A nanobody against an archaeal DUF59 domain-containing protein

The surface covered by the binder ran across helices and neighbouring loops of a DUF59 domain-containing protein from Archaea. It combined aromatic rings, prolines and aliphatic side chains with a scattering of polar and charged groups. All structures and binding effects described here were computed, and it would take experiments to confirm them.

The target sequence, possibly a single domain of the protein, was: MSTEQVDVREVQRQVSKVVDPEIGMPIVEMNLIDKLDIKGGEVDVEYHATTQYCPPVFALKISQDIRDGLMQVKGVNSVKVVVTGHYFADAINRQVNKPSTDQGAPPAEAPKQ

The starting nanobody (VHH) was: QVQLQESGGGLVQAGGSLRLSCTASGRTLSDYVVGWFRQAPGKDREFVAAIDLLIDLTDNAGSVKGRFTISRDNAKNTVYLQMNSLKPEDTAVYYCAAIDALRRGGYDDFDYWGQGTQVTVSS

Co-folded model of the target and the binder:
């Protein structure tokens, strides 16, 4: 168990690496992040979709990338990611924030080619 | 290229159940998001439920949560809306709509729409 203080700069750096998979642009440059809150070992991130019709697979990917990137930061014990402004927001949020007993592979499948 | 046909609408008493079907032709729905929308006279069209068939993700509007269930039958290229515990305020024309789940550039609205089926719930 880590008792290290969470480095805010490292949290911000990890979030800055997350890109919109459709556009390839960092979501921070698209001004999508609405909340980034650090309390002890817990990090809460809220962001909004650019449109409520954004393909759900891409929105799910963004949420998963935020969670996975932040879980790599020393001192972070849990991450909550909330997307808003999307038809599938509730389903995406439930999937990304599942209780830890089922934490593992994300449910999203790769897009067909 | 995708044609959608709704069926299953009709008149039902409050508390009753109805199952709507949305059958596609032209292409399989397996890579599509399919949504159900409804519009009552004098009101804006509202979202009811959707299923992303590529990743098996479903969601419902809050007003119908617990009462309506969206599902699929791949062999029939069909999406269903099971409507239980119907109320008079559920009275509307119900439309199914579809869009490619991977459509690049986002989308402002669904690309393909059925013609709608009337649901009337009597008190």
């Amino acid at each position: 168990m880590s008792t290290e203080q969470v480095d805010v700069r490292e949290v911000q750096r990890q979030v800055s690496k997350v890109v919109d998979p459709e556009i390839g642009m960092p979501i921070v440059e698209m001004n999508l992040i609405d909340k980034l809150d650090i309390k002890g070992g817990e990090v809460d991130v809220e962001y909004h979709a650019t449109t409520q019709y954004c393909p759900p697979v891409f929105a799910l990917k963004i949420s998963q990338d935020i969670r996975d990137g932040l879980m790599q930061v020393k001192g972070v014990n849990s991450v909550k990611v909330v997307v808003t402004g999307h038809y599938f927001a509730d389903a995406i949020n439930r999937q990304v924030n599942k209780p830890s007993t089922d934490q593992g592979a994300p449910p999203a499948e790769a897009p067909k080619q | 290229q995708v044609q959608l046909q709704e069926s299953g609408g009709g008149l039902v008493q409050a508390g009753g159940s109805l199952r709507l079907s949305c059958t596609a032709s032209g292409r399989t729905l397996s890579d599509y998001v399919v949504g159900w929308f409804r519009q009552a006279p004098g009101k804006d069209r509202e979202f009811v439920a959707a299923i992303d068939l590529l990743i098996d993700l479903t969601d419902n509007a809050g007003s119908v949560k617990g009462r309506f269930t969206i599902s699929r039958d791949n062999a029939k290229n069909t999406v269903y809306l099971q409507m239980n515990s119907l109320k008079p305020e559920d009275t509307a024309v119900y439309y199914c709509a579809a869009i490619d789940a991977l459509r690049r550039g986002g989308y402002d609205d669904f690309d393909y729409w059925g013609q709608g089926t009337q649901v009337t719930v009597s008190s």

Residues were numbered sequentially along each chain, without an antibody numbering scheme. A script chose the substitutions, and each was made on the best design so far, called the parent. The first parent was the starting nanobody, which could not be placed on the target with confidence.

The first trial examined G106A, in the binder's CDR3. Predicted binding was essentially unaffected. Alanine adds a methyl group and narrows the backbone angles available to a loop, but neither version had a reliable pose in which to judge that effect. The parent kept its glycine.

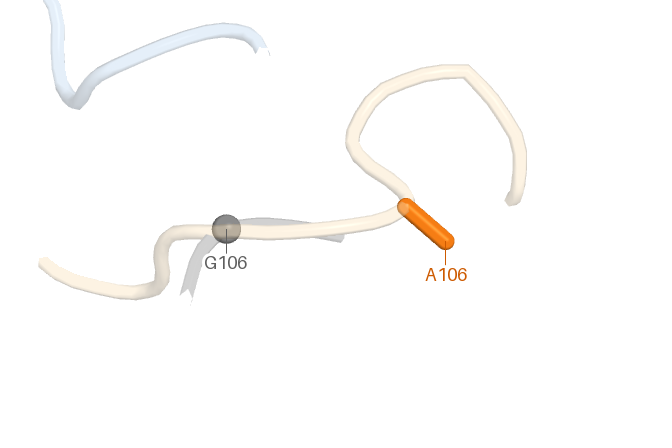
Close-up of G106A with the old binder laid onto the new pose, the old side chain in gray and the new in orange; target residues, blue in these views, are too distant to be drawn here. Throughout, dashed lines are the polar contacts of just the one model drawn; the text follows the consensus of the predictions, so the two can differ.

The grip of the D52G variant, altered in CDR2, was predicted to be looser than the parent's. The substitution removed a carboxylate and made the backbone more flexible. Either might have mattered, but the binder's position was uncertain before and after, so no lost contact could be identified. D52 stayed.

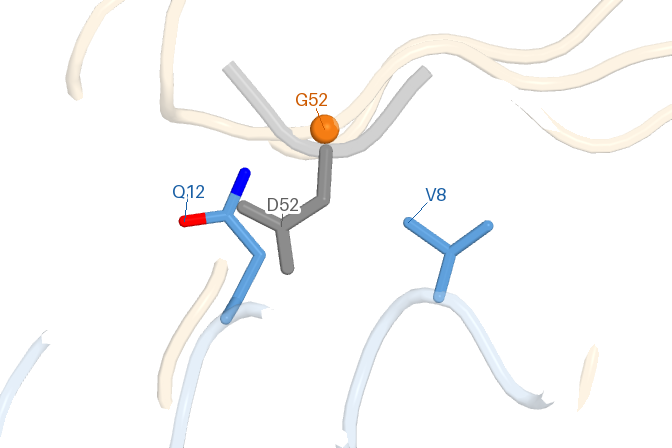
Close-up of D52G with the old binder laid onto the new pose, showing target V8 and Q12.

The I55D substitution, also in CDR2, seemed to hurt modelled binding. A branched hydrocarbon gave way to a short, charged side chain that is costly to take out of water. This suggested a use for nonpolar bulk at the position, although neither design docked convincingly enough to show it. Isoleucine was retained.

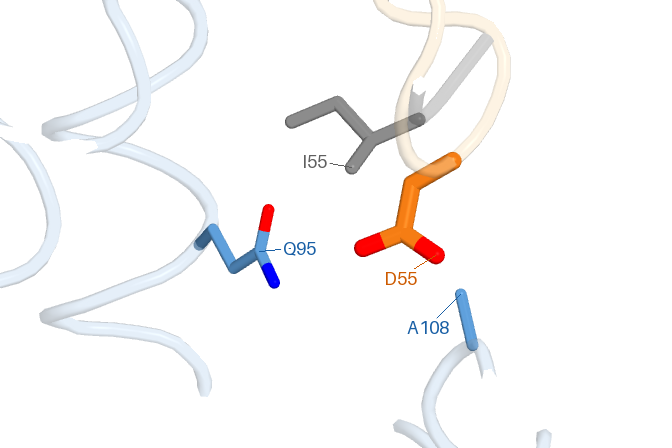
Close-up of I55D with the old binder laid onto the new pose, showing target Q95 and A108.

Computationally, the binder carrying L102M in CDR3 bound comparably to the parent. Methionine is about as large as leucine and also hydrophobic, but unbranched and more flexible. The exchange left the pose unresolved and was not carried forward.

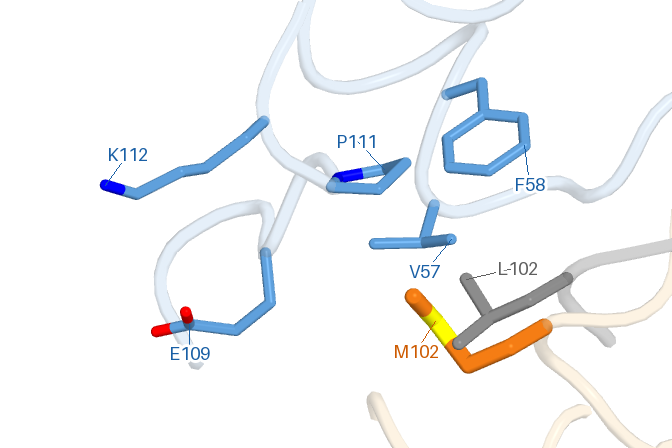
Close-up of L102M, showing target V57, F58, E109, P111 and K112.

The next trial examined L57Q in CDR2. It diminished predicted binding. Glutamine keeps much of leucine's bulk but ends in an amide that needs hydrogen-bond partners. With no dependable pose for either design, a preference for a nonpolar side chain was only a plausible reading. The parent was unchanged.

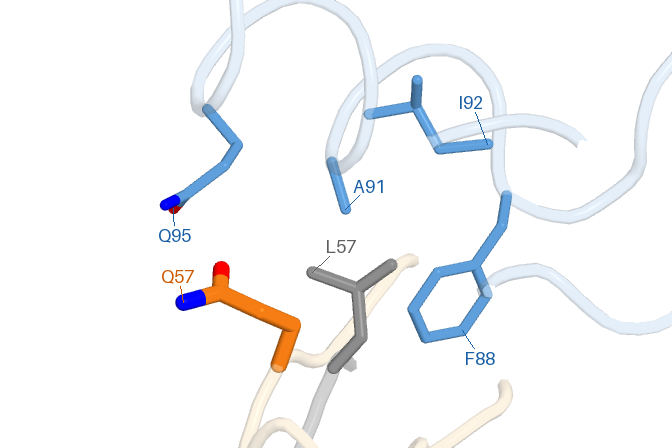
Close-up of L57Q, showing target F88, A91, I92 and Q95.

The D52K variant's modelled hold on the target was looser than before. Lysine reversed the charge and lengthened the side chain, and the binder still lacked a settled position. Since glycine had also fared worse, something particular to aspartate, perhaps its compact shape or its hydrogen bonding within CDR2, appeared useful. It was kept.

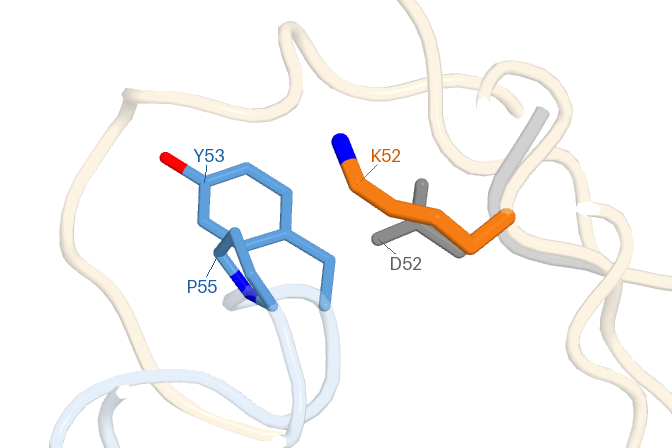
Close-up of D52K with the old binder laid onto the new pose, showing target Y53 and P55.

The S30A substitution in CDR1 seemed to do nothing to predicted binding. It removed only a hydroxyl group, and no trustworthy interface was available with or without it. The parent continued with serine.

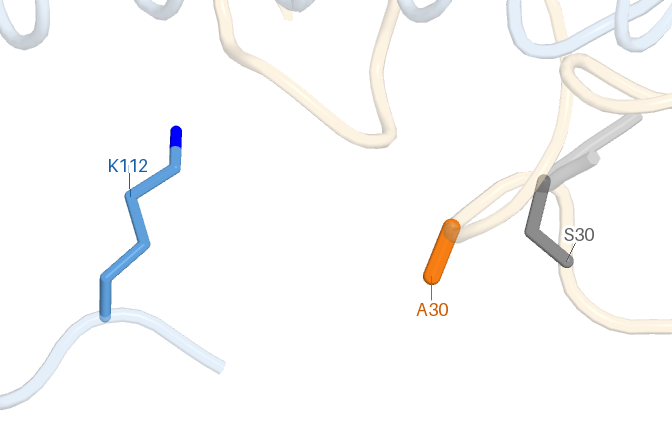
Close-up of S30A, showing target K112.

In the calculations, the binder carrying I51T in CDR2 bound about as well as the parent. Threonine preserves isoleucine's branching near the backbone while being smaller and more polar. That appeared to be tolerated, though the placement remained doubtful, and the substitution was not adopted.

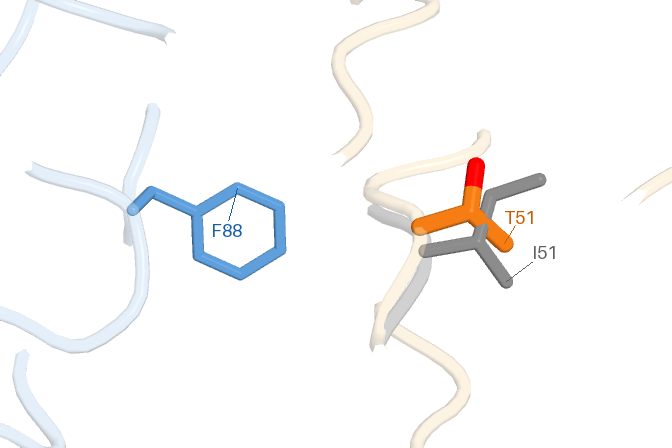
Close-up of I51T, showing target F88.

Another trial examined L102S in CDR3. Predicted binding was much the same. Both methionine and the small, polar serine had now matched leucine, so this parent showed little preference at the position. As none of these designs had a credible pose, that said little about what a docked loop would need. Leucine remained.

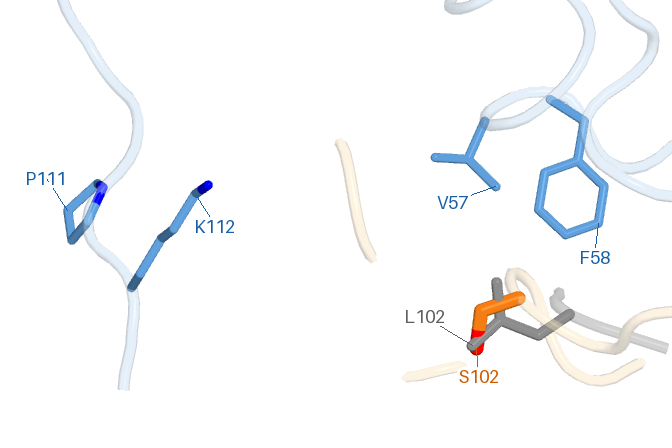
Close-up of L102S, showing target V57, F58, P111 and K112.

The grip of the L57N variant was computed to be weaker than the parent's. Asparagine resembles leucine in outline but is polar, so the result pointed, as glutamine had, to the value of hydrophobic character at this CDR2 position. There were again no reliable contacts to check the idea against, and the variant was dropped.

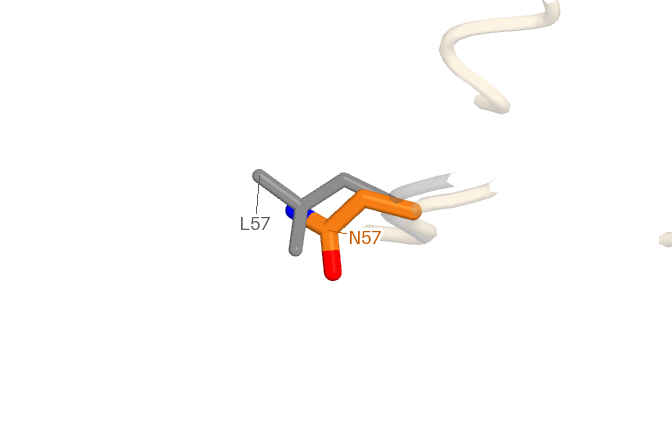
Close-up of L57N with the old binder laid onto the new pose and no target residue near enough to be drawn.

The L57S substitution appeared to hurt predicted binding. Serine gave up both size and hydrophobicity, and the pose stayed uncertain. Long, medium and short polar replacements had all fallen behind leucine, making the loss of nonpolar surface the simplest common explanation. L57 was kept.

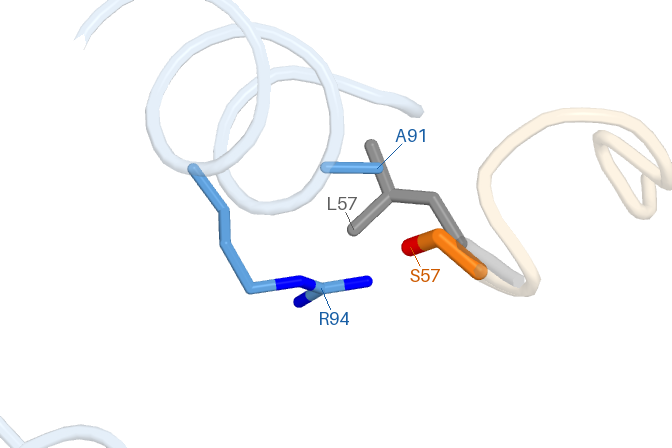
Close-up of L57S with the old binder laid onto the new pose, showing target A91 and R94.

Computationally, the binder carrying R103K in CDR3 bound far more favorably than the parent. Where the arginine version had no dependable placement, this one had a pose whose contacts could be read. Binder R104 formed a salt bridge with target E22, binder G105 made a backbone-to-backbone hydrogen bond with target Y53, and binder Y107 lay against target Y87.

K103 itself only grazed target P55, so its own contacts did not explain the size of the gain. Lysine keeps the positive charge with a smaller end group than arginine, which may have let the loop settle against the target. The R103K design became the parent.

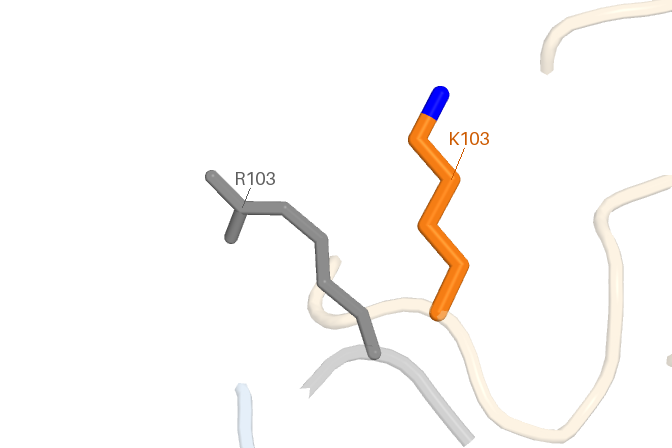
Close-up of R103K, with no target residue close enough to be drawn.

The following trial examined T58S in CDR2. It reduced predicted binding. The backbone of binder T58 had been hydrogen-bonded to target R94, whereas serine merely brushed target F88, A91 and R94, and the pose shifted. Binder V33 gained contact with target P56, binder F47 met target Y87, and binder D59 hydrogen-bonded to the backbone of target D90.

In exchange, CDR3 lost its salt bridge to target E22, its backbone bond to target Y53 and the contact of binder Y107 with target Y87. Serine has the same backbone groups as threonine, so the missing methyl probably acted indirectly, through the shape or seating of CDR2. The parent kept T58.

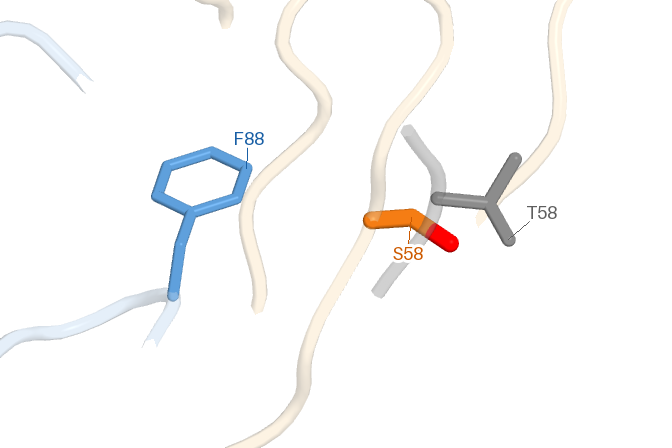
Close-up of T58S, showing target F88.

The L102G variant's predicted grip was far looser than before. In the parent, this CDR3 leucine had lightly touched target P55, V57 and F58; with glycine, the binder could no longer be placed confidently. Such light contacts seemed too little to account for the whole loss, and serine had been tolerated before R103K. Glycine may have made the loop too flexible, or the side chain may have mattered more once the binder was docked. The variant was discarded.

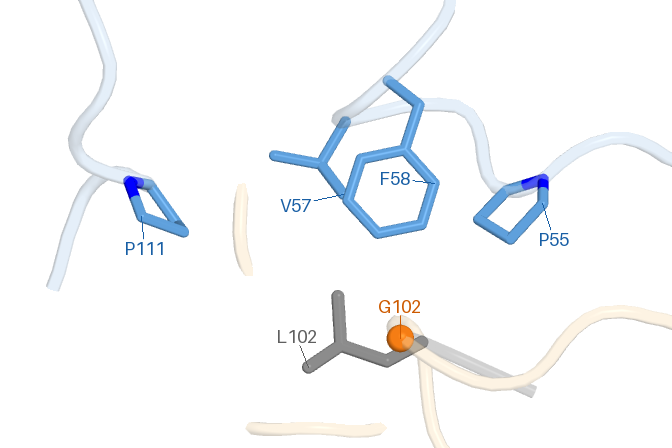
Close-up of L102G, showing target P55, V57, F58 and P111.

The D109G substitution in CDR3 seemed to help modelled binding. Aspartate had made no consistent contact with the target, and glycine only skimmed target Y53. The larger differences lay elsewhere: binder V33 came to rest against target P56 and Y87, and framework residue F37 against target Y53, while binder Y107 lost its contact with target Y87.

Removing a charged side chain and freeing the backbone may have allowed the target's tyrosines to sit closer to the body of the nanobody. The design carrying R103K+D109G became the parent.

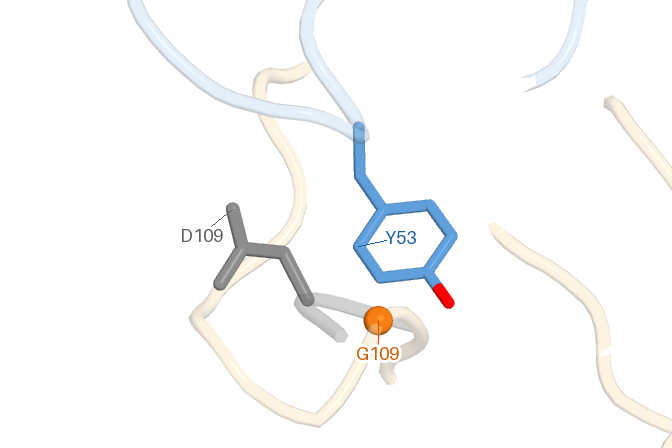
Close-up of D109G with the old binder laid onto the new pose, showing target Y53.

In the calculations, the binder carrying G106L in CDR3 bound far less favorably than the parent. Glycine had been in faint contact with target Y53, while leucine just reached target T50. Binder R104 gained hydrogen bonds to the backbone of target P21 and E22, and binder F37 moved from target Y53 to Y87. Binder V33 and A50 both lost their contact with target Y87.

The bulky side chain probably disturbed the fit around the two tyrosines, and the new hydrogen bonds did not compensate. Alanine's earlier neutrality was compatible with a size limit, although it had been tested in a parent without a reliable pose. G106 stayed.

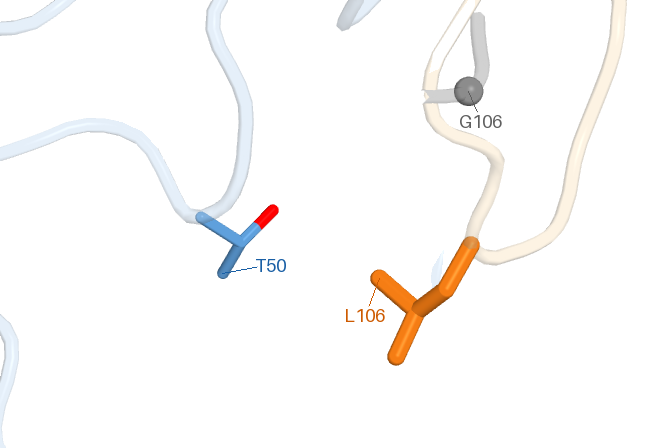
Close-up of G106L with the old binder laid onto the new pose, showing target T50.

A further trial examined L102F in CDR3. It weakened predicted binding. Leucine had rested against target F58, and phenylalanine engaged both target V57 and F58. In CDR2, binder L54, I55 and L57 picked up contacts with target V57, L60 and I92, respectively. However, binder V33 lost target P56 and Y87, and binder F37 lost target Y53, the same contacts that had arrived with D109G. The larger ring appeared to favor packing along the helices at the expense of the fit around the tyrosines. The parent kept leucine.

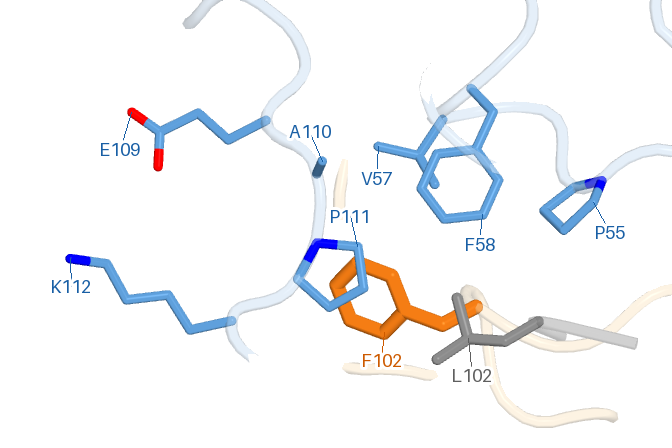
Close-up of L102F, showing target P55, V57, F58, E109, A110, P111 and K112.

The best design overall carried R103K+D109G. It was predicted to bind far better than the starting nanobody, and its interface was modelled with moderate confidence.

Its sequence was: QVQLQESGGGLVQAGGSLRLSCTASGRTLSDYVVGWFRQAPGKDREFVAAIDLLIDLTDNAGSVKGRFTISRDNAKNTVYLQMNSLKPEDTAVYYCAAIDALKRGGYDGFDYWGQGTQVTVSS

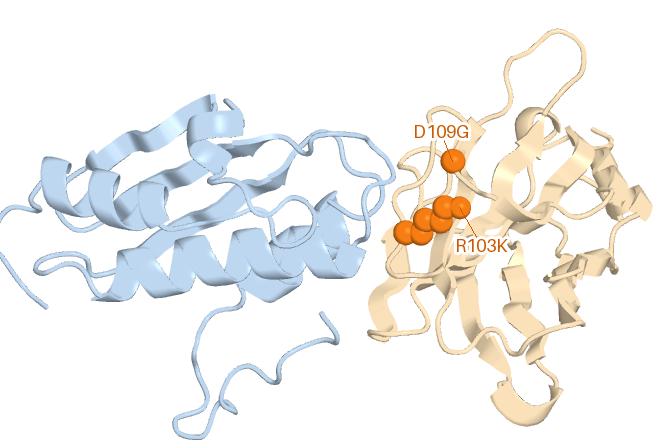
The whole final complex, with the target in pale blue, the binder in pale orange and the side chains that differ from the start as orange spheres.

The predictions favored a binder that covered the target's aromatic loop residues with nonpolar side chains, drawn from the framework as well as the CDRs. Target Y53 met binder F37 and F110, and target Y87 met binder V33, F47, A50 and F110. Target F88 was covered by binder V33, A50, D52, L57 and D59. On the helices, binder V33, D52 and I55 lay against target P56, with I55 also reaching target V57, while binder L57 met target A91 and binder L102 met target F58. These placements fitted the earlier preference for hydrophobic residues at binder positions 55 and 57 and for compact aspartate at 52.

Polar contacts completed the modelled interface, though the binder residues making them were never varied. Binder R104 paired with target E22 and hydrogen-bonded to target T50 and T51, and binder G105 bonded backbone to backbone with target Y53. Binder K65 formed a salt bridge with target D90. Binder D59 hydrogen-bonded to the backbone of target D90 and A91, at the possible cost of sitting near the like charge of that aspartate.

Within the binder, the predictions favored lysine over arginine at 103, threonine over serine at 58, glycine over aspartate at 109, a small residue at 106 and a medium-sized one such as leucine at 102. They weighed against polar replacements for I55 or L57, glycine or lysine at 52, glycine or phenylalanine at 102, and added bulk that won contacts elsewhere while disturbing the fit around target Y53 and Y87.